A methionine on a helix, with two arginines close by, marks the binding site on this target, a winged helix-turn-helix transcriptional regulator from Actinomycetes. The site runs along that helix and onto the neighboring strands, and a 63-residue minibinder covers it with its first and third helices.

Target sequence: MHADKKAHDVPSEFVDLAAEVLALLSDPTRIRVILSLQSTDELSVGELAERVGKNPSGVSQHLARLRMARMVTTRQDGTKVLYKLADEHALGVILEAVRQAEHSVAATGQTPLHHTVVNDDAPQRGTDRLGPRRRSSDA

Starting binder sequence: SEVDEFDLMLNKVYAKYERLMAGPSIDEKTLAELIADGRELVRKFPDFAELFAEILERVRAKQ

Backbone model:
Amino acid sequence: MHADKKAHDVPSEFVDLAAEVLALLSDPTRIRVILSLQSTDELSVGELAERVGKNPSGVSQHLARLRMARMVTTRQDGTKVLYKLADEHALGVILEAVRQAEHSVAATGQTPLHHTVVNDDAPQRGTDRLGPRRRSSDA
Amino acid sequence: SEVDEFDLMLNKVYAKYERLMAGPSIDEKTLAELIADGRELVRKFPDFAELFAEILERVRAKQ
């Protein structure tokens, strides 16, 4: 009965702040930037832009917003600014979102390749039947 | 390179912004320097005008 008091005790202002966090992390380029910083401790804006395949000025704007949200920190190394993750939290949110997306793709992975576009807009075409047999995955 | 120059200019603006936001009140000299640096950045890279305006709004909200 009182096992999950935390969900009912979240102050309204933190609900709004959590929504801002999710909105900030909803951009695919910002997701790729954070993932790149997981695999390498510190990177410059040029290195990040190359890794994510985007224009450096655009990536710099993404990094600025992440910095304002305290999701990344910076260190100046000579003529370069190096970026790193401030902590594990933004990455943790992103990895759970990736895991959710992978789960949705696995649920529809039985469909032909013409209907299984990883970045498509219909990942919830999964089934409500739980059987492992193929035909049991209908509606 | 132009990418490095851009990022260094942006970093100067953000360093002053972070200093202003960390203090108990807005230091007028640091604010004047941030505005000067931000205007120079926008002059060279106009696409950042909107972000600069947002920075100023956050500083003004603290005042």

All structures and outcomes here are computed predictions, untested by experiment. Each step mutates the parent, meaning the best binder so far.

## Step 1: L8I and L51F

Leu8, on binder helix 1, rests against the target's Gln76 and Thr79, while Leu51, on helix 3, only grazes target Ala64, Arg65 and Met68. With L8I and L51F, the variant scores below the parent and is set aside. It has no reliably modelled binding position, so contacts cannot explain the loss.

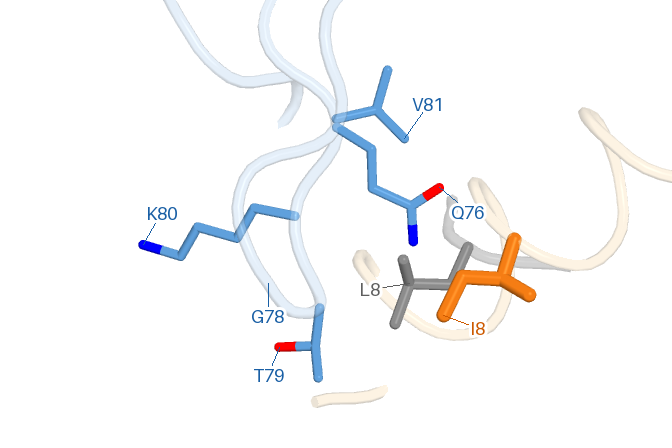
L8I, with the old side chain in gray, the new one in orange, and target residues including Gln76 and Thr79 in blue. Throughout, dashed lines are the polar contacts of just the one model drawn; only those that persist from model to model count as bonds in the text.

## Step 2: Y17F

Y17F removes the hydroxyl from Tyr17, a helix 1 residue lying against target Met68. Predicted binding is essentially unchanged, and the parent stays. Phenylalanine keeps the contact, suggesting that the methionine has little use for the hydroxyl.

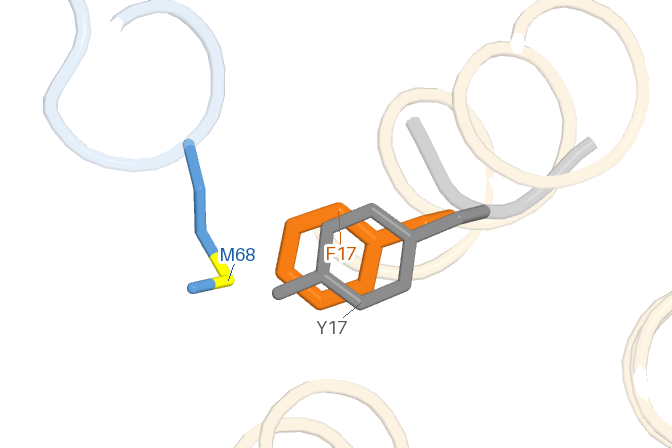
Y17F beside target Met68.

## Step 3: F6M

Phe6 on helix 1 leans on target Ser60, and F6M trades its ring for a flexible chain. The variant scores far above the parent and replaces it.

Met6 lies against target Pro56 and Ser57. Hydrogen bonds also appear elsewhere, from binder Tyr14 to the backbone of target Ala64, and from binder Asp47 to target Ser57 and Gln61. Removing the rigid ring may let both helices settle more favorably.

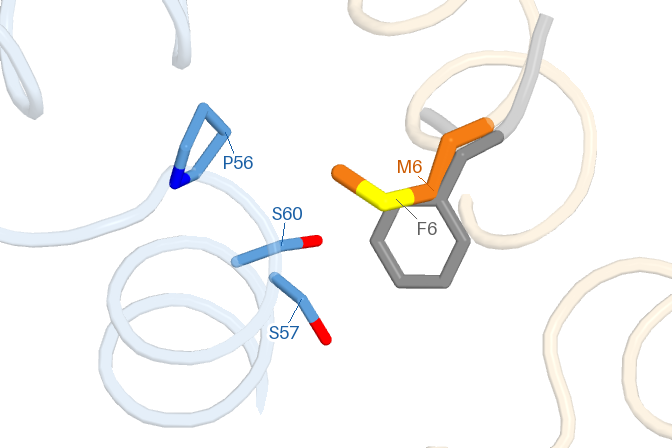
F6M with target Pro56, Ser57 and Ser60.

## Step 4: D7I and L8V

On helix 1, Asp7 touches target Val45 and hydrogen-bonds to Ser60 and Tyr83, while binder Leu8 meets target Gln76 and Thr79. Together, D7I and L8V are predicted to impair binding severely, and neither is kept.

Ile7 contacts target Val45 and Val81, but its side chain cannot hydrogen-bond, and the shorter Val8 has no lasting contact. Either loss could contribute.

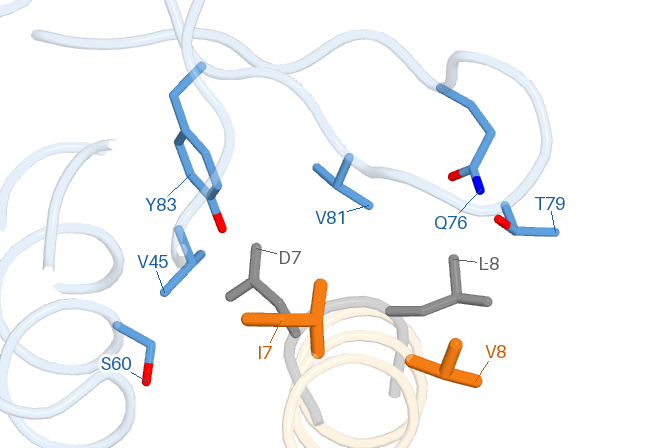
D7I and L8V among target Val45, Ser60, Gln76, Thr79, Val81 and Tyr83.

## Step 5: E18Y and R58F

E18Y replaces a helix 1 glutamate that forms a salt bridge with target Arg67, and R58F replaces a helix 3 arginine resting on target Met68. The pair greatly underperforms the parent in silico and is dropped.

Tyr18 hydrogen-bonds to the backbone of target Arg67 and touches Arg70, while binder Phe58 still meets Met68. The lost salt bridge is a plausible cause, though the mutations are not tested separately.

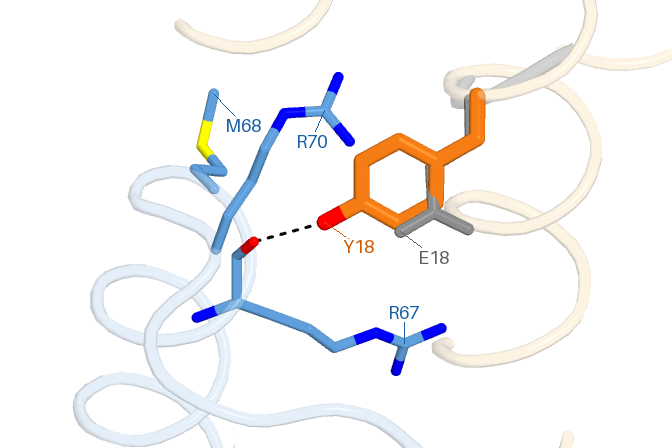
E18Y near target Arg67, Met68 and Arg70.

## Step 6: D7E

D7E adds one methylene to Asp7, which touches target Val45 and Tyr83 and accepts hydrogen bonds from the Ser60 and Tyr83 hydroxyls. This mutation is predicted to stabilize the complex and is carried forward.

Glu7 keeps those interactions and also reaches target Val81, while binder Asp4 gains a salt bridge to target Lys80. The longer chain probably adds packing without giving up the carboxylate's partners.

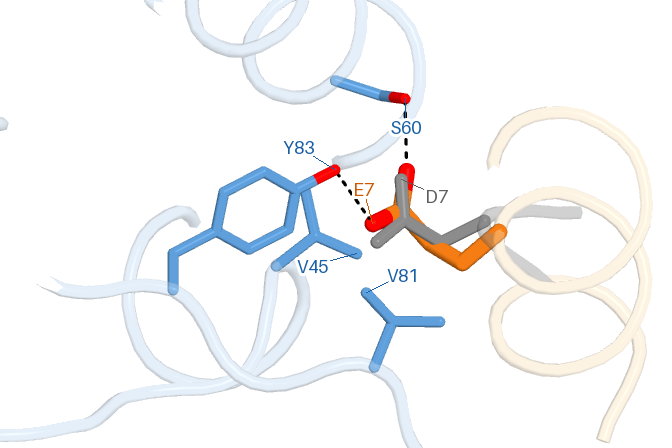
D7E with target Val45, Ser60, Val81 and Tyr83.

## Step 7: F48T and R58V

Two helix 3 residues shrink in F48T and R58V: Phe48, which covers target Ser60 and Gln61, and Arg58, which meets target Met68. The variant is predicted to bind worse, so the parent stands.

Val58 still reaches Met68, but Thr48 makes no consistent contact. Losing the ring's broad surface may be the cost, although R58V could share the blame.

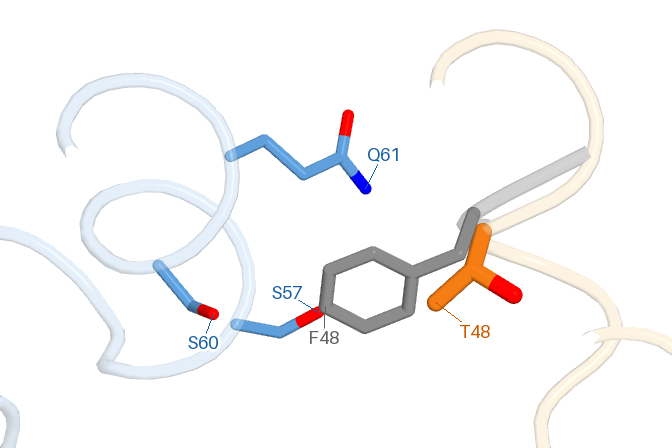
F48T opposite target Ser57, Ser60 and Gln61.

## Step 8: N11L and Y14M

Midway along helix 1, Asn11 hydrogen-bonds to target Arg67 and Thr74 and touches Val81. Binder Tyr14 lies across target Ala64, Arg67 and Met68, bonding to the Ala64 backbone. Combining N11L and Y14M is predicted to improve binding, and both enter the parent.

Those hydrogen bonds disappear, but Leu11 nestles against target Gln76 and Val81, and Met14 keeps the tyrosine's packing partners. Flexible methionine may fit this surface more comfortably, but neither mutation can be credited alone.

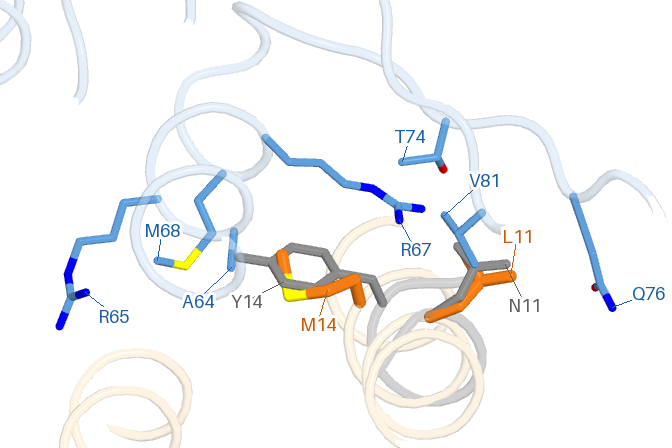
N11L and Y14M with target Ala64, Arg67, Met68, Thr74, Gln76 and Val81.

## Step 9: Y17N and L51A

Binder Tyr17 sits on target Met68, and binder Leu51 now lies against target Gln61, Ala64 and Arg65. Shortening both through Y17N and L51A gives a variant that scores below the parent and is discarded.

Asn17 only brushes Met68, and Ala51 loses steady contact. Thinner nonpolar packing at either position could explain the decline.

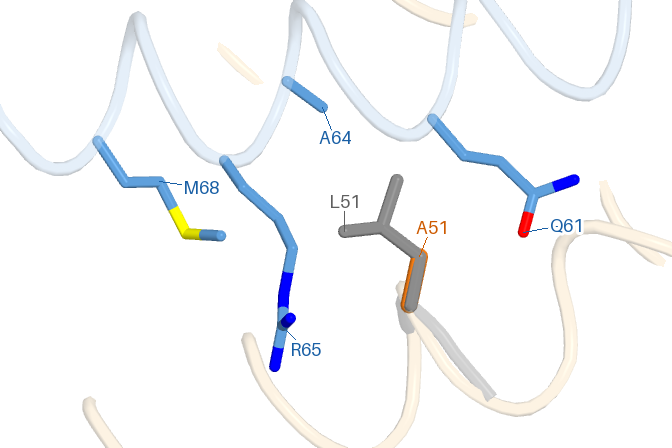
L51A facing target Gln61, Ala64, Arg65 and Met68.

## Step 10: A15Q

A15Q puts a longer, polar side chain on helix 1, where Ala15 scarcely reaches target Arg67. The variant scores level with the parent and is not adopted. Gln15 makes equally little contact, suggesting a peripheral position.

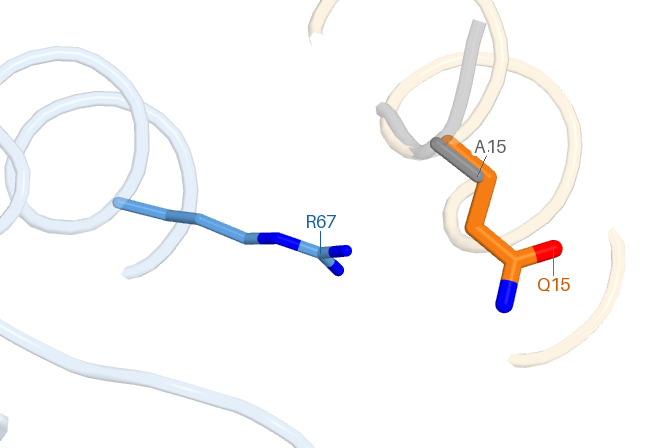
A15Q near target Arg67.

## Step 11: E7K

E7K reverses the charge of Glu7, which contacts target Val45 and Val81 and hydrogen-bonds to Ser60 and Tyr83. It is predicted to destabilize the complex greatly, so glutamate remains.

Of those partners, Lys7 retains only Val45, and binder Asp4 loses its salt bridge to target Lys80. Lysine's charged amine cannot accept hydrogen bonds, which supports the inference that this spot needs a carboxylate.

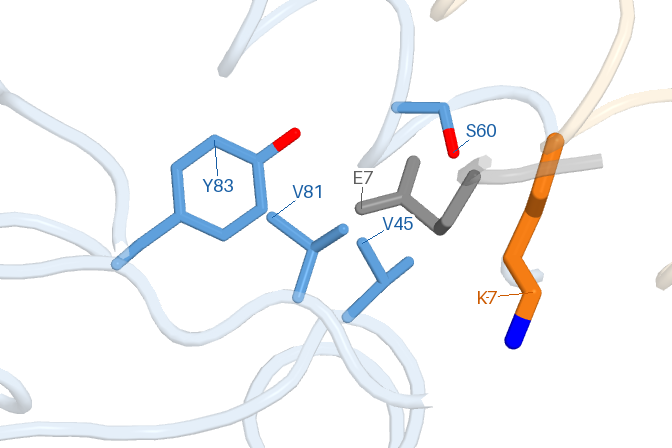
E7K with target Val45, Ser60, Val81 and Tyr83.

## Step 12: L11Q

Binder Leu11 touches target Gln76 and Val81, and L11Q returns an amide to this position. Predicted binding hardly shifts, and leucine stays. Gln11 keeps the Val81 contact and hydrogen-bonds to target Arg67 and Thr74, so polar bonding and nonpolar packing appear to be comparable options here.

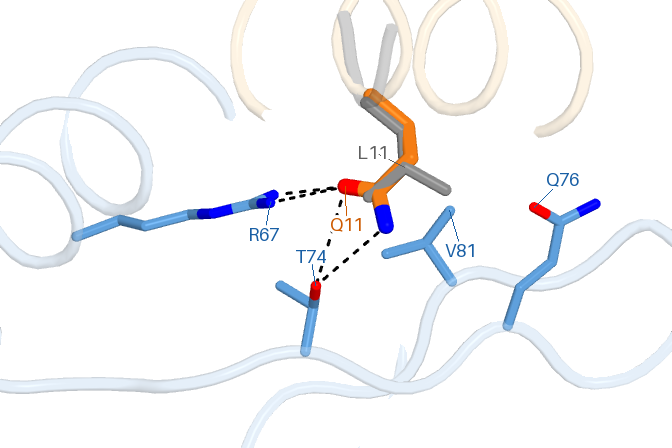
L11Q among target Arg67, Thr74, Gln76 and Val81.

## Step 13: L8M and L11Q

L8M now accompanies L11Q, changing both binder leucines that cover target Gln76, Thr79 and Val81. In silico the pair roughly matches the parent, which is retained.

Met8 preserves the Gln76 and Thr79 contacts, and Gln11 repeats its hydrogen bonds. Methionine seems to supply the reach that valine lacks at position 8.

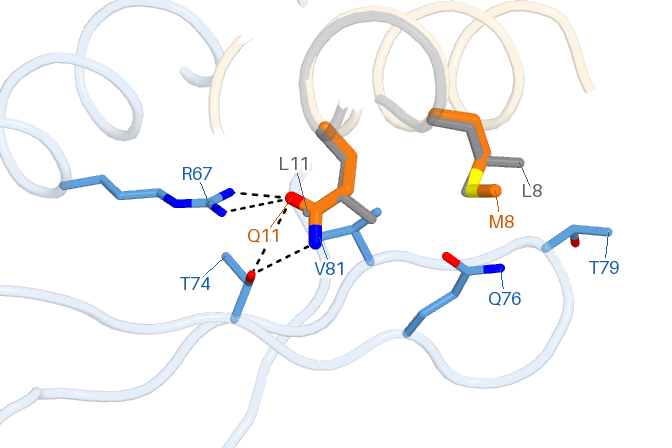
L8M and L11Q with target Arg67, Thr74, Gln76, Thr79 and Val81.

## Step 14: L11F and A15D

L11F enlarges the residue on target Gln76 and Val81, while A15D places an acid where alanine skims target Arg67. The variant scores about the same as the parent and is not taken forward.

Phe11 spreads onto target Thr74 and Arg75 as well, and Asp15 remains marginal. The contacts do not explain why the wider packing brings no gain.

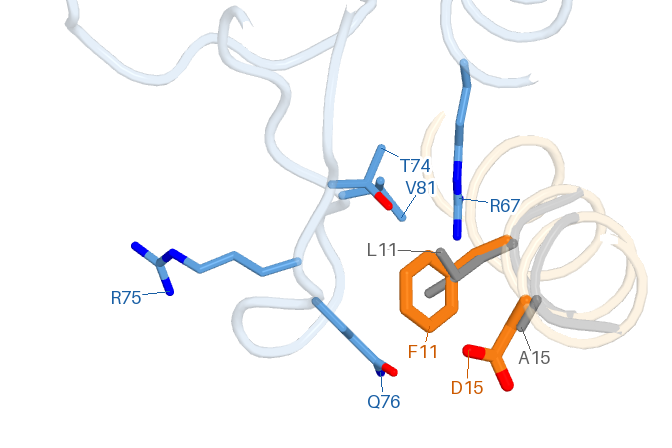
L11F and A15D with target Arg67, Thr74, Arg75, Gln76 and Val81.

## Step 15: E18Q and L51R

E18Q neutralizes the salt-bridge partner of target Arg67, and L51R puts a positive charge where leucine meets target Gln61, Ala64 and Arg65. Predicted to bind far worse, this variant is rejected.

Gln18 hydrogen-bonds to Arg67 and touches target Met68, while binder Arg51 sits close to target Arg65. Lost attraction and new repulsion are both likely causes, and their shares are unknown.

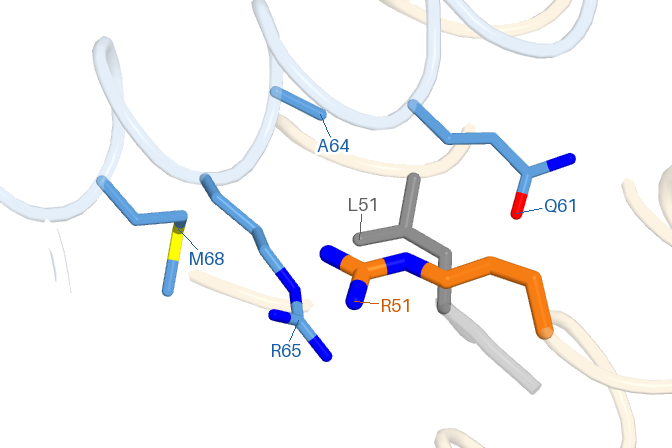
L51R facing target Gln61, Ala64, Arg65 and Met68.

## Step 16: M6L and L51V

Binder Met6 rests on target Ser57, and binder Leu51 spans target Gln61, Ala64 and Arg65. M6L with L51V leaves predicted binding much as it is, and the parent continues.

Leu6 holds the Ser57 contact, while Val51 keeps only Gln61. Both positions seem to accept another aliphatic side chain of moderate size.

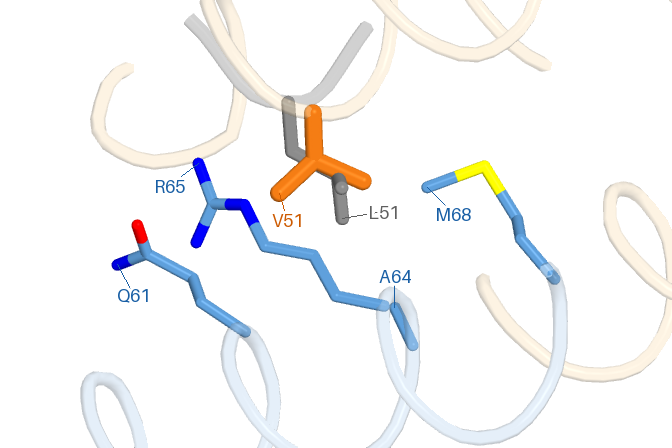
L51V facing target Gln61, Ala64, Arg65 and Met68.

## Step 17: V3W

Near the start of helix 1, V3W puts a large ring where valine touches target Pro56. The variant scores on a par with the parent and is not kept. Trp3 finds no additional partner, so its extra bulk probably goes unused.

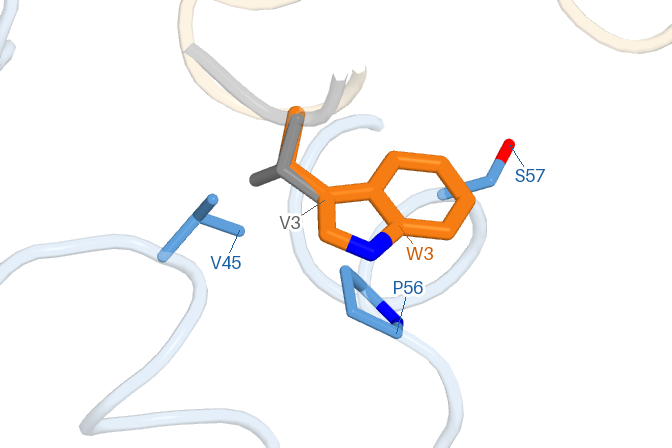
V3W near target Val45, Pro56 and Ser57.

## What the predictions favor

The best design is the parent from step 8, which carries F6M, D7E, N11L and Y14M. It scores far above the starting binder, and its interface is confidently modelled.

Final binder sequence: SEVDEMELMLLKVMAKYERLMAGPSIDEKTLAELIADGRELVRKFPDFAELFAEILERVRAKQ

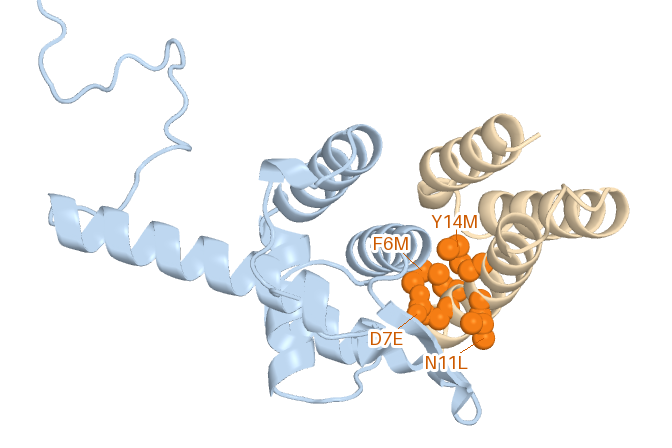
The final complex, with the target in pale blue, the binder in pale orange, and side chains that differ from the start as orange spheres.

On binder helix 1, the predictions most clearly favor glutamate at position 7, bonding to target Ser60 and Tyr83, and methionine over phenylalanine at position 6, where leucine also appears acceptable. They support leucine or methionine at 8, and leucine at 11 paired with methionine at 14, although 11 also takes glutamine or phenylalanine. Either tyrosine or phenylalanine at 17 covers target Met68, and larger residues at 3 and 15 add nothing evident.

Paired mutations suggest, less firmly, keeping glutamate at binder position 18 opposite target Arg67. On helix 3, they point to phenylalanine at 48 and a medium aliphatic residue at 51. The predictions argue against removing the acid at 7 or 18, shortening packing residues until they lose contact, and placing a positive charge beside target Arg65.